The target is 6-carboxy-5,6,7,8-tetrahydropterin synthase from Liquorilactobacillus.

Target sequence: MANLVFSYRIKSFFNASHAIRWDSGIGQRHSHTWEVNCEFRSQQGQTVVFKDLEDKLNNIFQKFSGSFLNQLEYFQEINPTVENVAVWLYKLVTPAVETLKVRLIRLEVAESPTRSYCISVVD

Starting minibinder: SAEALEKFFWILYFAKQYGPERNFSTMDKEALEETKELLEEYKEKADPKDYEEYIRVLERVLRGK

Predicted complex (target, then binder):
Amino acid sequence: MANLVFSYRIKSFFNASHAIRWDSGIGQRHSHTWEVNCEFRSQQGQTVVFKDLEDKLNNIFQKFSGSFLNQLEYFQEINPTVENVAVWLYKLVTPAVETLKVRLIRLEVAESPTRSYCISVVD
Amino acid sequence: SAEALEKFFWILYFAKQYGPERNFSTMDKEALEETKELLEEYKEKADPKDYEEYIRVLERVLRGK
């Protein structure tokens, strides 16, 4: 018999600018809008309200929206590539939703209509 | 360029999906100016009513920056 696994998916967006650091020096500053798709699983199978998840995510994205990522403490020693931005968002979202008894199991960052960078949590 | 055109359609997507005011208000001034340039450059590829709404909202948000 198949066991059903349920999860919650929420799409939002994140506006920021960044400049990639190369061996030859810092690159040009670029502005991006990234679509962020988060997938959550309840830890005990309890019902979770989508609005509560959305409020947590919006609070995070509002805090950093419009920033120049290179100036953030996290990105002083870490190059703000899309891969590292995805990891950074994962580290922000995971503790923020703990009070809802959910775990972030997948985070996707779309940099274009056809290209996404994905983080999945392996159980 | 193909890259610029892709950025233009991505802008249209976010404005349509999330609303132009919510999207543009979270951009900094430089991003808003770049967005305006792309919208103006490719305006013939947008629905005229959407273009007019998006430019109006963008300019209002930009004035507040």

All structures and binding effects described here were predicted by computation, not measured in a laboratory.

The first mutant carried M27F, in a binder loop where Met27 only grazed the target's Asn15 and Thr33. Predicted binding was much weaker than for the starting design. No reliable pose emerged, so the cause was uncertain, though a rigid ring may fit poorly where a flexible chain had been.

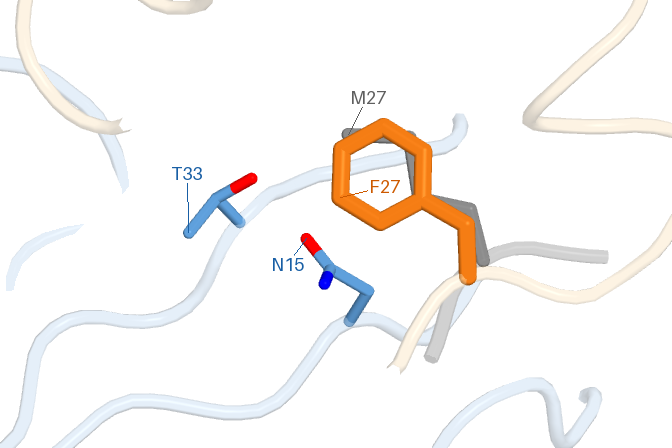
M27F near target Asn15 and Thr33, with the old side chain gray, the new one orange and target residues blue. Only one of the repeated predictions is pictured each time, with dashes for its possible hydrogen bonds; the discussion ignores those that don't recur across predictions.

Y18L replaced a tyrosine in the binder's first helix that lay against target Ser12 and Phe13 and hydrogen-bonded to Glu35. Computed binding went down sharply, and the mutant could not be placed with confidence. Leucine is hydrophobic but has neither a flat ring nor a hydroxyl, and either loss could have mattered.

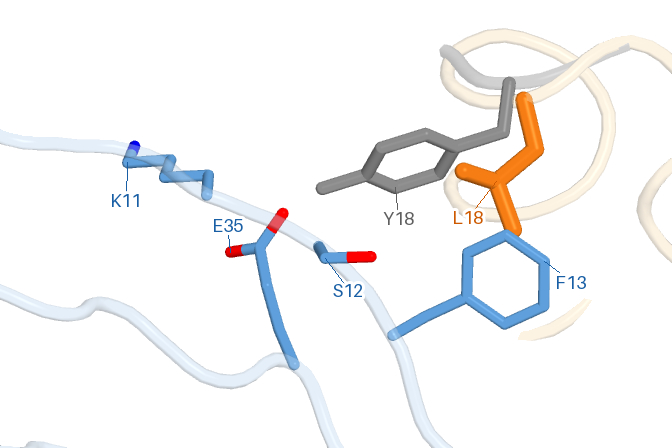
Y18L laid onto the earlier design's pose, with target Lys11, Ser12, Phe13 and Glu35.

In the same helix, E6M changed a glutamate that rested on the target's Pro113 and formed a salt bridge with its Arg115. The mutant was inferior by the score and had no dependable pose. Removing a negative charge near the arginine was a plausible cause.

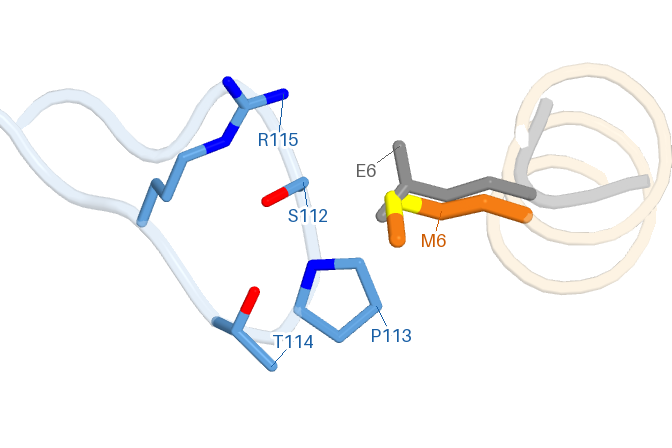
E6M beside the target segment from Ser112 to Arg115.

F14M altered another first-helix residue, a phenylalanine packed against target Phe13, Thr33, Trp34 and Glu35. Computed binding went up, and this mutant became the current lead. Met14 kept those contacts except Trp34, while binder Tyr18 gained packing against Glu35. A slimmer, flexible hydrophobic chain may have let the helix settle more comfortably on the target's strands.

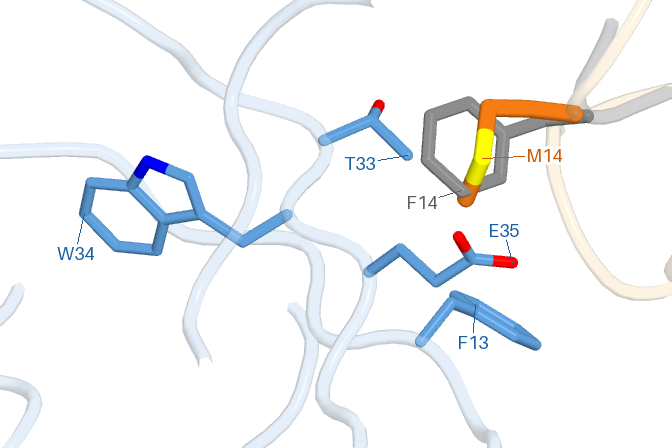
F14M with target Phe13, Thr33, Trp34 and Glu35.

A31F was made on that lead, in the third helix, where the binder's Ala31 scarcely reached the target's Ser31. Predicted binding was stronger, so the design with both F14M and A31F became the current lead. The new ring lay against target Asn15, Ser31 and His32, and binder Lys7 gained a hydrogen bond to the backbone of Ser31. Phenylalanine probably covered surface that alanine was too small to reach.

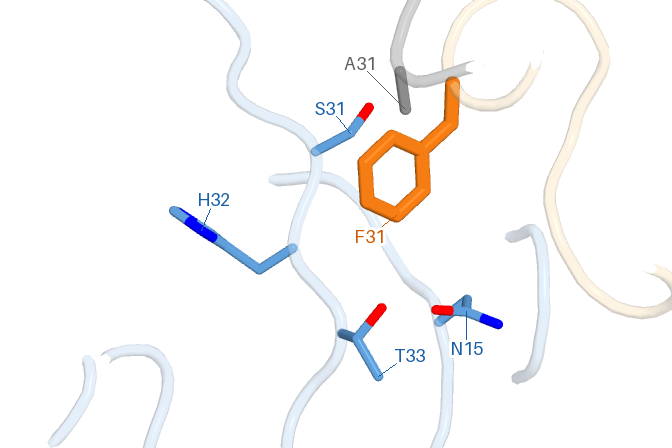
A31F with target Asn15, Ser31, His32 and Thr33.

Y18E returned to binder Tyr18, which now packed against target Lys11, Ser12, Phe13 and Glu35 and still hydrogen-bonded to Glu35. By the score, this mutant was far inferior to the current lead. Glu18 made no lasting contact and the binder shifted, losing its salt bridge to Arg115 and its hydrogen bonds to the backbone of target Ser31 and Thr33. Besides removing the ring, the mutation may have introduced repulsion from Glu35.

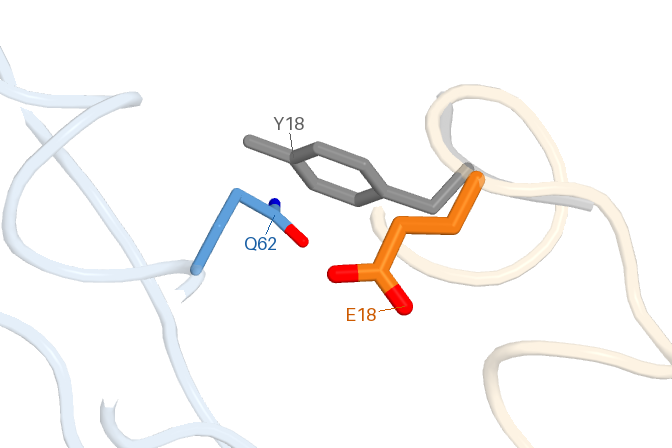
Y18E with the old binder laid onto the new pose, and target Gln62 shown.

F31E exchanged the binder ring that covered target Asn15, Ser31 and His32 for an acidic side chain. Computed binding dropped steeply. Glu31 hydrogen-bonded to Asn15 and Ser31 but no longer touched His32, and binder Lys7, Met14 and Asn23 also lost contacts. Even on this polar patch, new hydrogen bonds apparently could not replace broad packing, perhaps because a charged group is costly to remove from water.

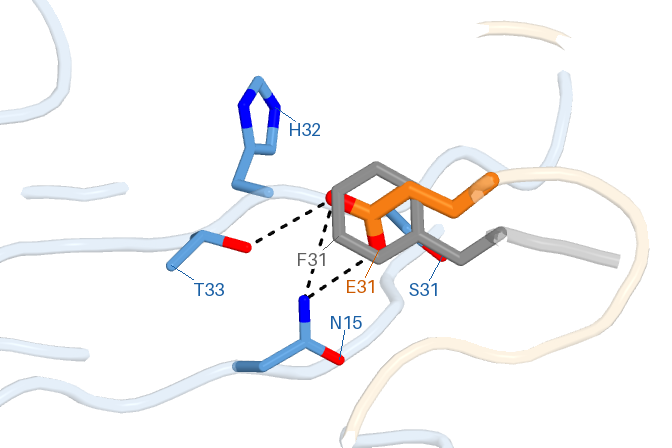
F31E with target Asn15, Ser31, His32 and Thr33.

Next came W10R, in the first helix. Binder Trp10 hydrogen-bonded to the backbone of target Thr33 and packed against Glu35 and the stretch from Ala110 to Pro113. The mutant's predicted binding was much weaker. Arg10 formed a salt bridge with Glu35 and touched target Phe13, but the pose moved, and binder Glu6 left Arg115 and came close to the like-charged Glu35. The tryptophan's wide ring had probably helped hold the helix in position.

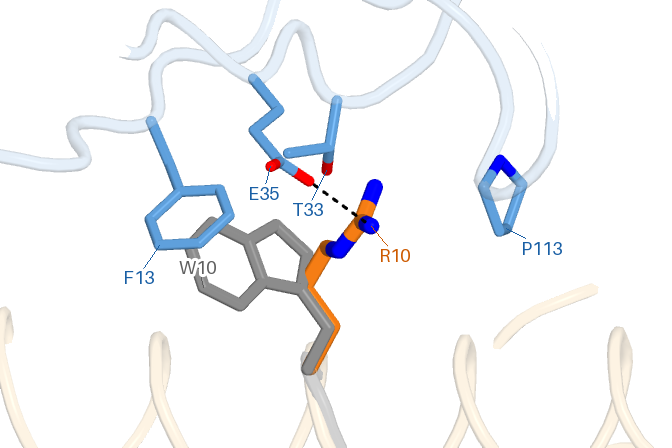
W10R with the old binder laid onto the new pose, among target Phe13, Thr33, Glu35 and Pro113.

With Y18K, lysine took the place of the binder tyrosine that spanned target Lys11 to Phe13 and bonded to Glu35. Computed binding fell a long way, and no trustworthy pose was found. Lysine could in principle pair with Glu35, yet hydrophobic, acidic and basic replacements had now all fared badly. The site seemed to need tyrosine's combination of shape and hydrogen bonding.

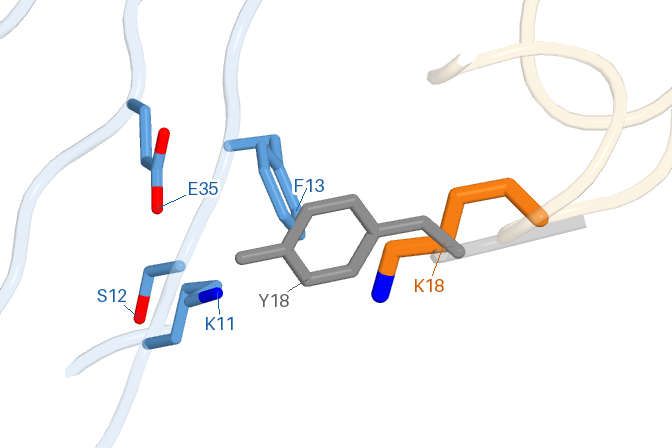
Y18K with target Lys11, Ser12, Phe13 and Glu35.

K7S shortened the first-helix lysine that hydrogen-bonded to the backbone of target Ser31. It proved inferior to the current lead by the score. Ser7 had no persistent contact, and the bond between binder Arg22 and target Asn58 also disappeared. Serine was presumably too short to bridge the gap.

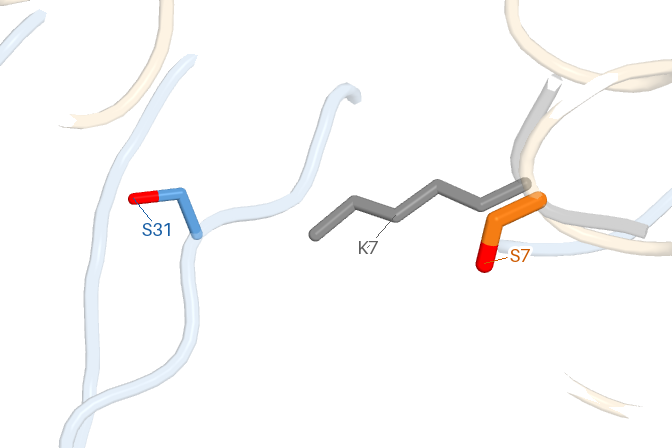
K7S and target Ser31.

In the second helix, R22Q replaced an arginine that lay on the target's Phe13 and hydrogen-bonded to its Asn58. Predicted binding was weaker. Gln22 only brushed Phe13 and made no bond to Asn58, suggesting that arginine's length and flat, charged tip let it serve both partners.

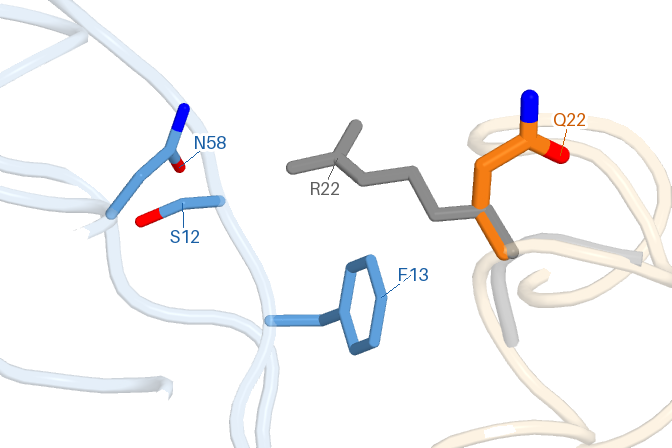
R22Q with target Ser12, Phe13 and Asn58.

W10Y put a different aromatic residue in place of binder Trp10, with its bond to the target's Thr33 backbone and its packing on Glu35 and Ala110 to Pro113. Computed binding went down. Tyr10 hydrogen-bonded to the backbone of Thr33 and Ala110 and still lay along Glu111 to Pro113, but the Glu35 contact was gone, as was the bond from binder Lys7. Tyrosine seemed to preserve more of tryptophan's role than arginine had, while filling the site less fully.

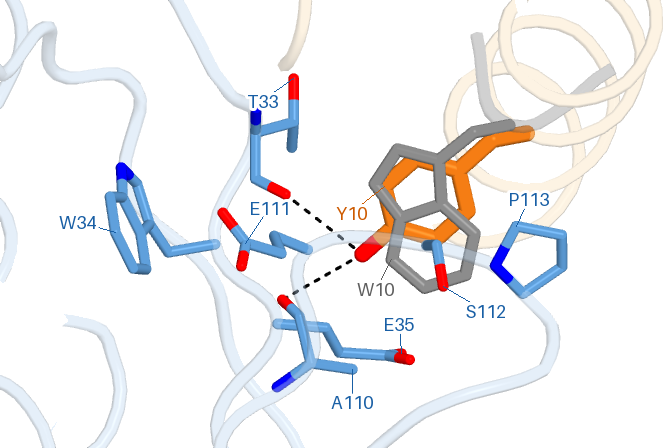
W10Y with target Thr33 to Glu35 and Ala110 to Pro113.

The T26I mutation changed a second-helix threonine that hydrogen-bonded to target Asn15 and Ser65. The score placed this mutant far below the current lead. Ile26 packed against target Phe13 and Asn15 but made neither hydrogen bond, and binder Lys7, Met14 and Asn23 lost contacts. Both side chains branch close to the backbone, so the missing hydroxyl was the likely cause, possibly along with the extra bulk.

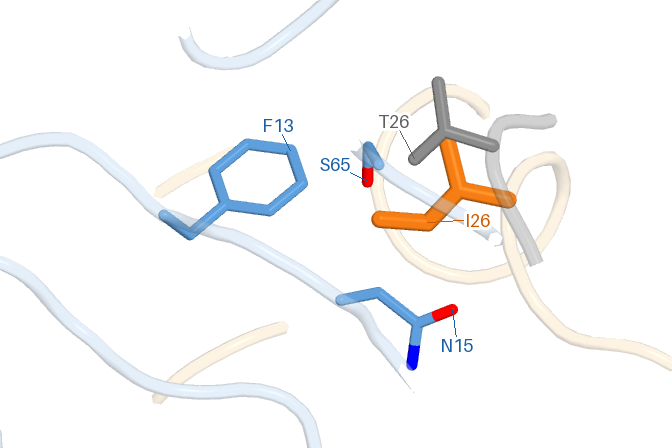
T26I with target Phe13, Asn15 and Ser65.

E6D shortened the binder glutamate that touched target Pro113 and paired with Arg115. Predicted binding was essentially unchanged, and the current lead was kept. Asp6 still rested on Pro113, although the salt bridge was absent. A negative charge nearby may have been enough without direct pairing.

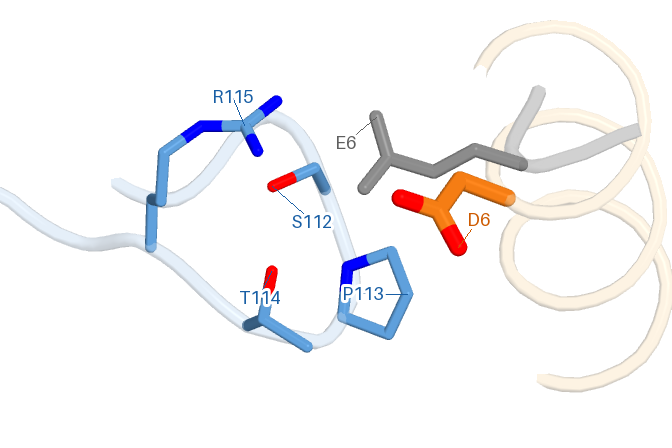
E6D beside target Ser112 to Arg115.

E6A cut that same glutamate, the partner of target Pro113 and Arg115, back to a methyl group. Computed binding declined. Ala6 hardly touched Pro113, and binder Lys7 lost its bond to target Ser31. Since both neutral replacements had scored lower while aspartate held level, charge looked more important here than length.

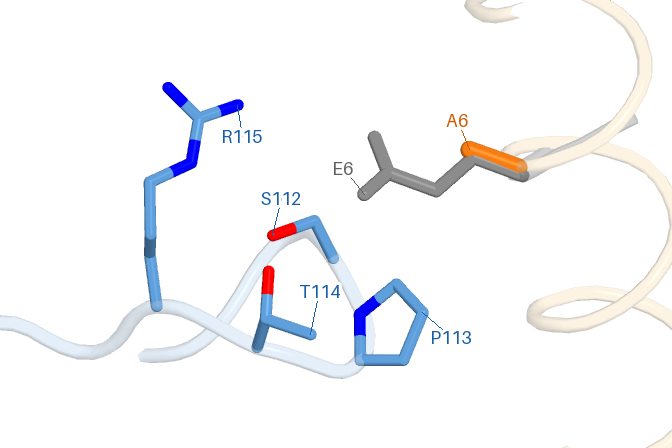
E6A beside target Ser112 to Arg115.

D28V replaced an aspartate in a binder loop that formed a salt bridge with the target's Arg29. Predicted binding was far weaker, with no convincing pose. Valine cannot pair with arginine and might also have strained the loop, and the result did not separate these explanations.

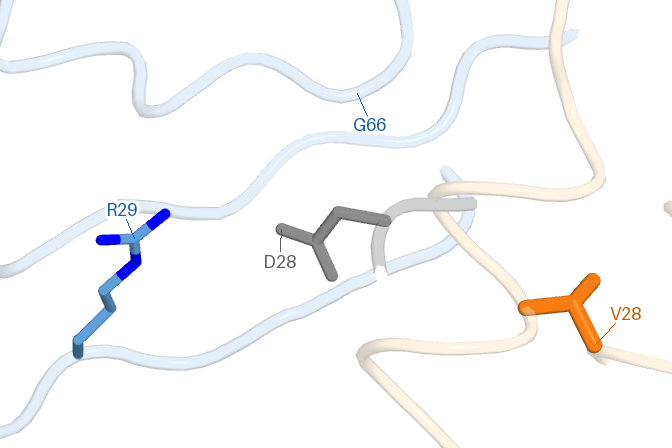
D28V laid onto the earlier design's pose, with target Arg29 and Gly66.

The best design overall carried F14M and A31F. Its predicted binding was much stronger than that of the starting design, and its interface was modelled with confidence.

Final minibinder: SAEALEKFFWILYMAKQYGPERNFSTMDKEFLEETKELLEEYKEKADPKDYEEYIRVLERVLRGK

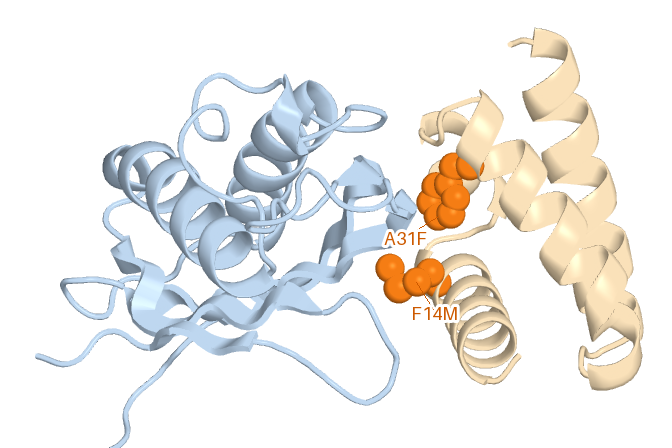
The final complex, with the target pale blue, the binder pale orange and the mutated side chains as orange spheres.

For this target, the predictions favor well-fitted packing across the strands, held in place by specific polar groups. On the binder, they favor tryptophan at position 10 against target Thr33 and Ala110 to Pro113, and tyrosine at 18 over target Lys11 to Phe13 and Glu35. Methionine is preferred to phenylalanine at 14, while phenylalanine suits 31, where it covers target Asn15, Ser31 and His32.

Around these, the favored binder has an acidic residue at 6 near target Arg115, aspartate at 28 for Arg29, and threonine at 26 for Asn15 and Ser65. Long basic side chains suit positions 7 and 22, reaching target Ser31 and Asn58. Binder Tyr13 and Asn23 hydrogen-bond to target Glu35 and Asn15 respectively, but were never varied.

The predictions argue against charged replacements for the binder's rings at 10, 18 and 31, even when a new salt bridge or hydrogen bond forms. They also disfavor nonpolar replacements at 6, 18, 26 and 28, shortening the side chains at 7 and 22, and phenylalanine in place of the loop's Met27.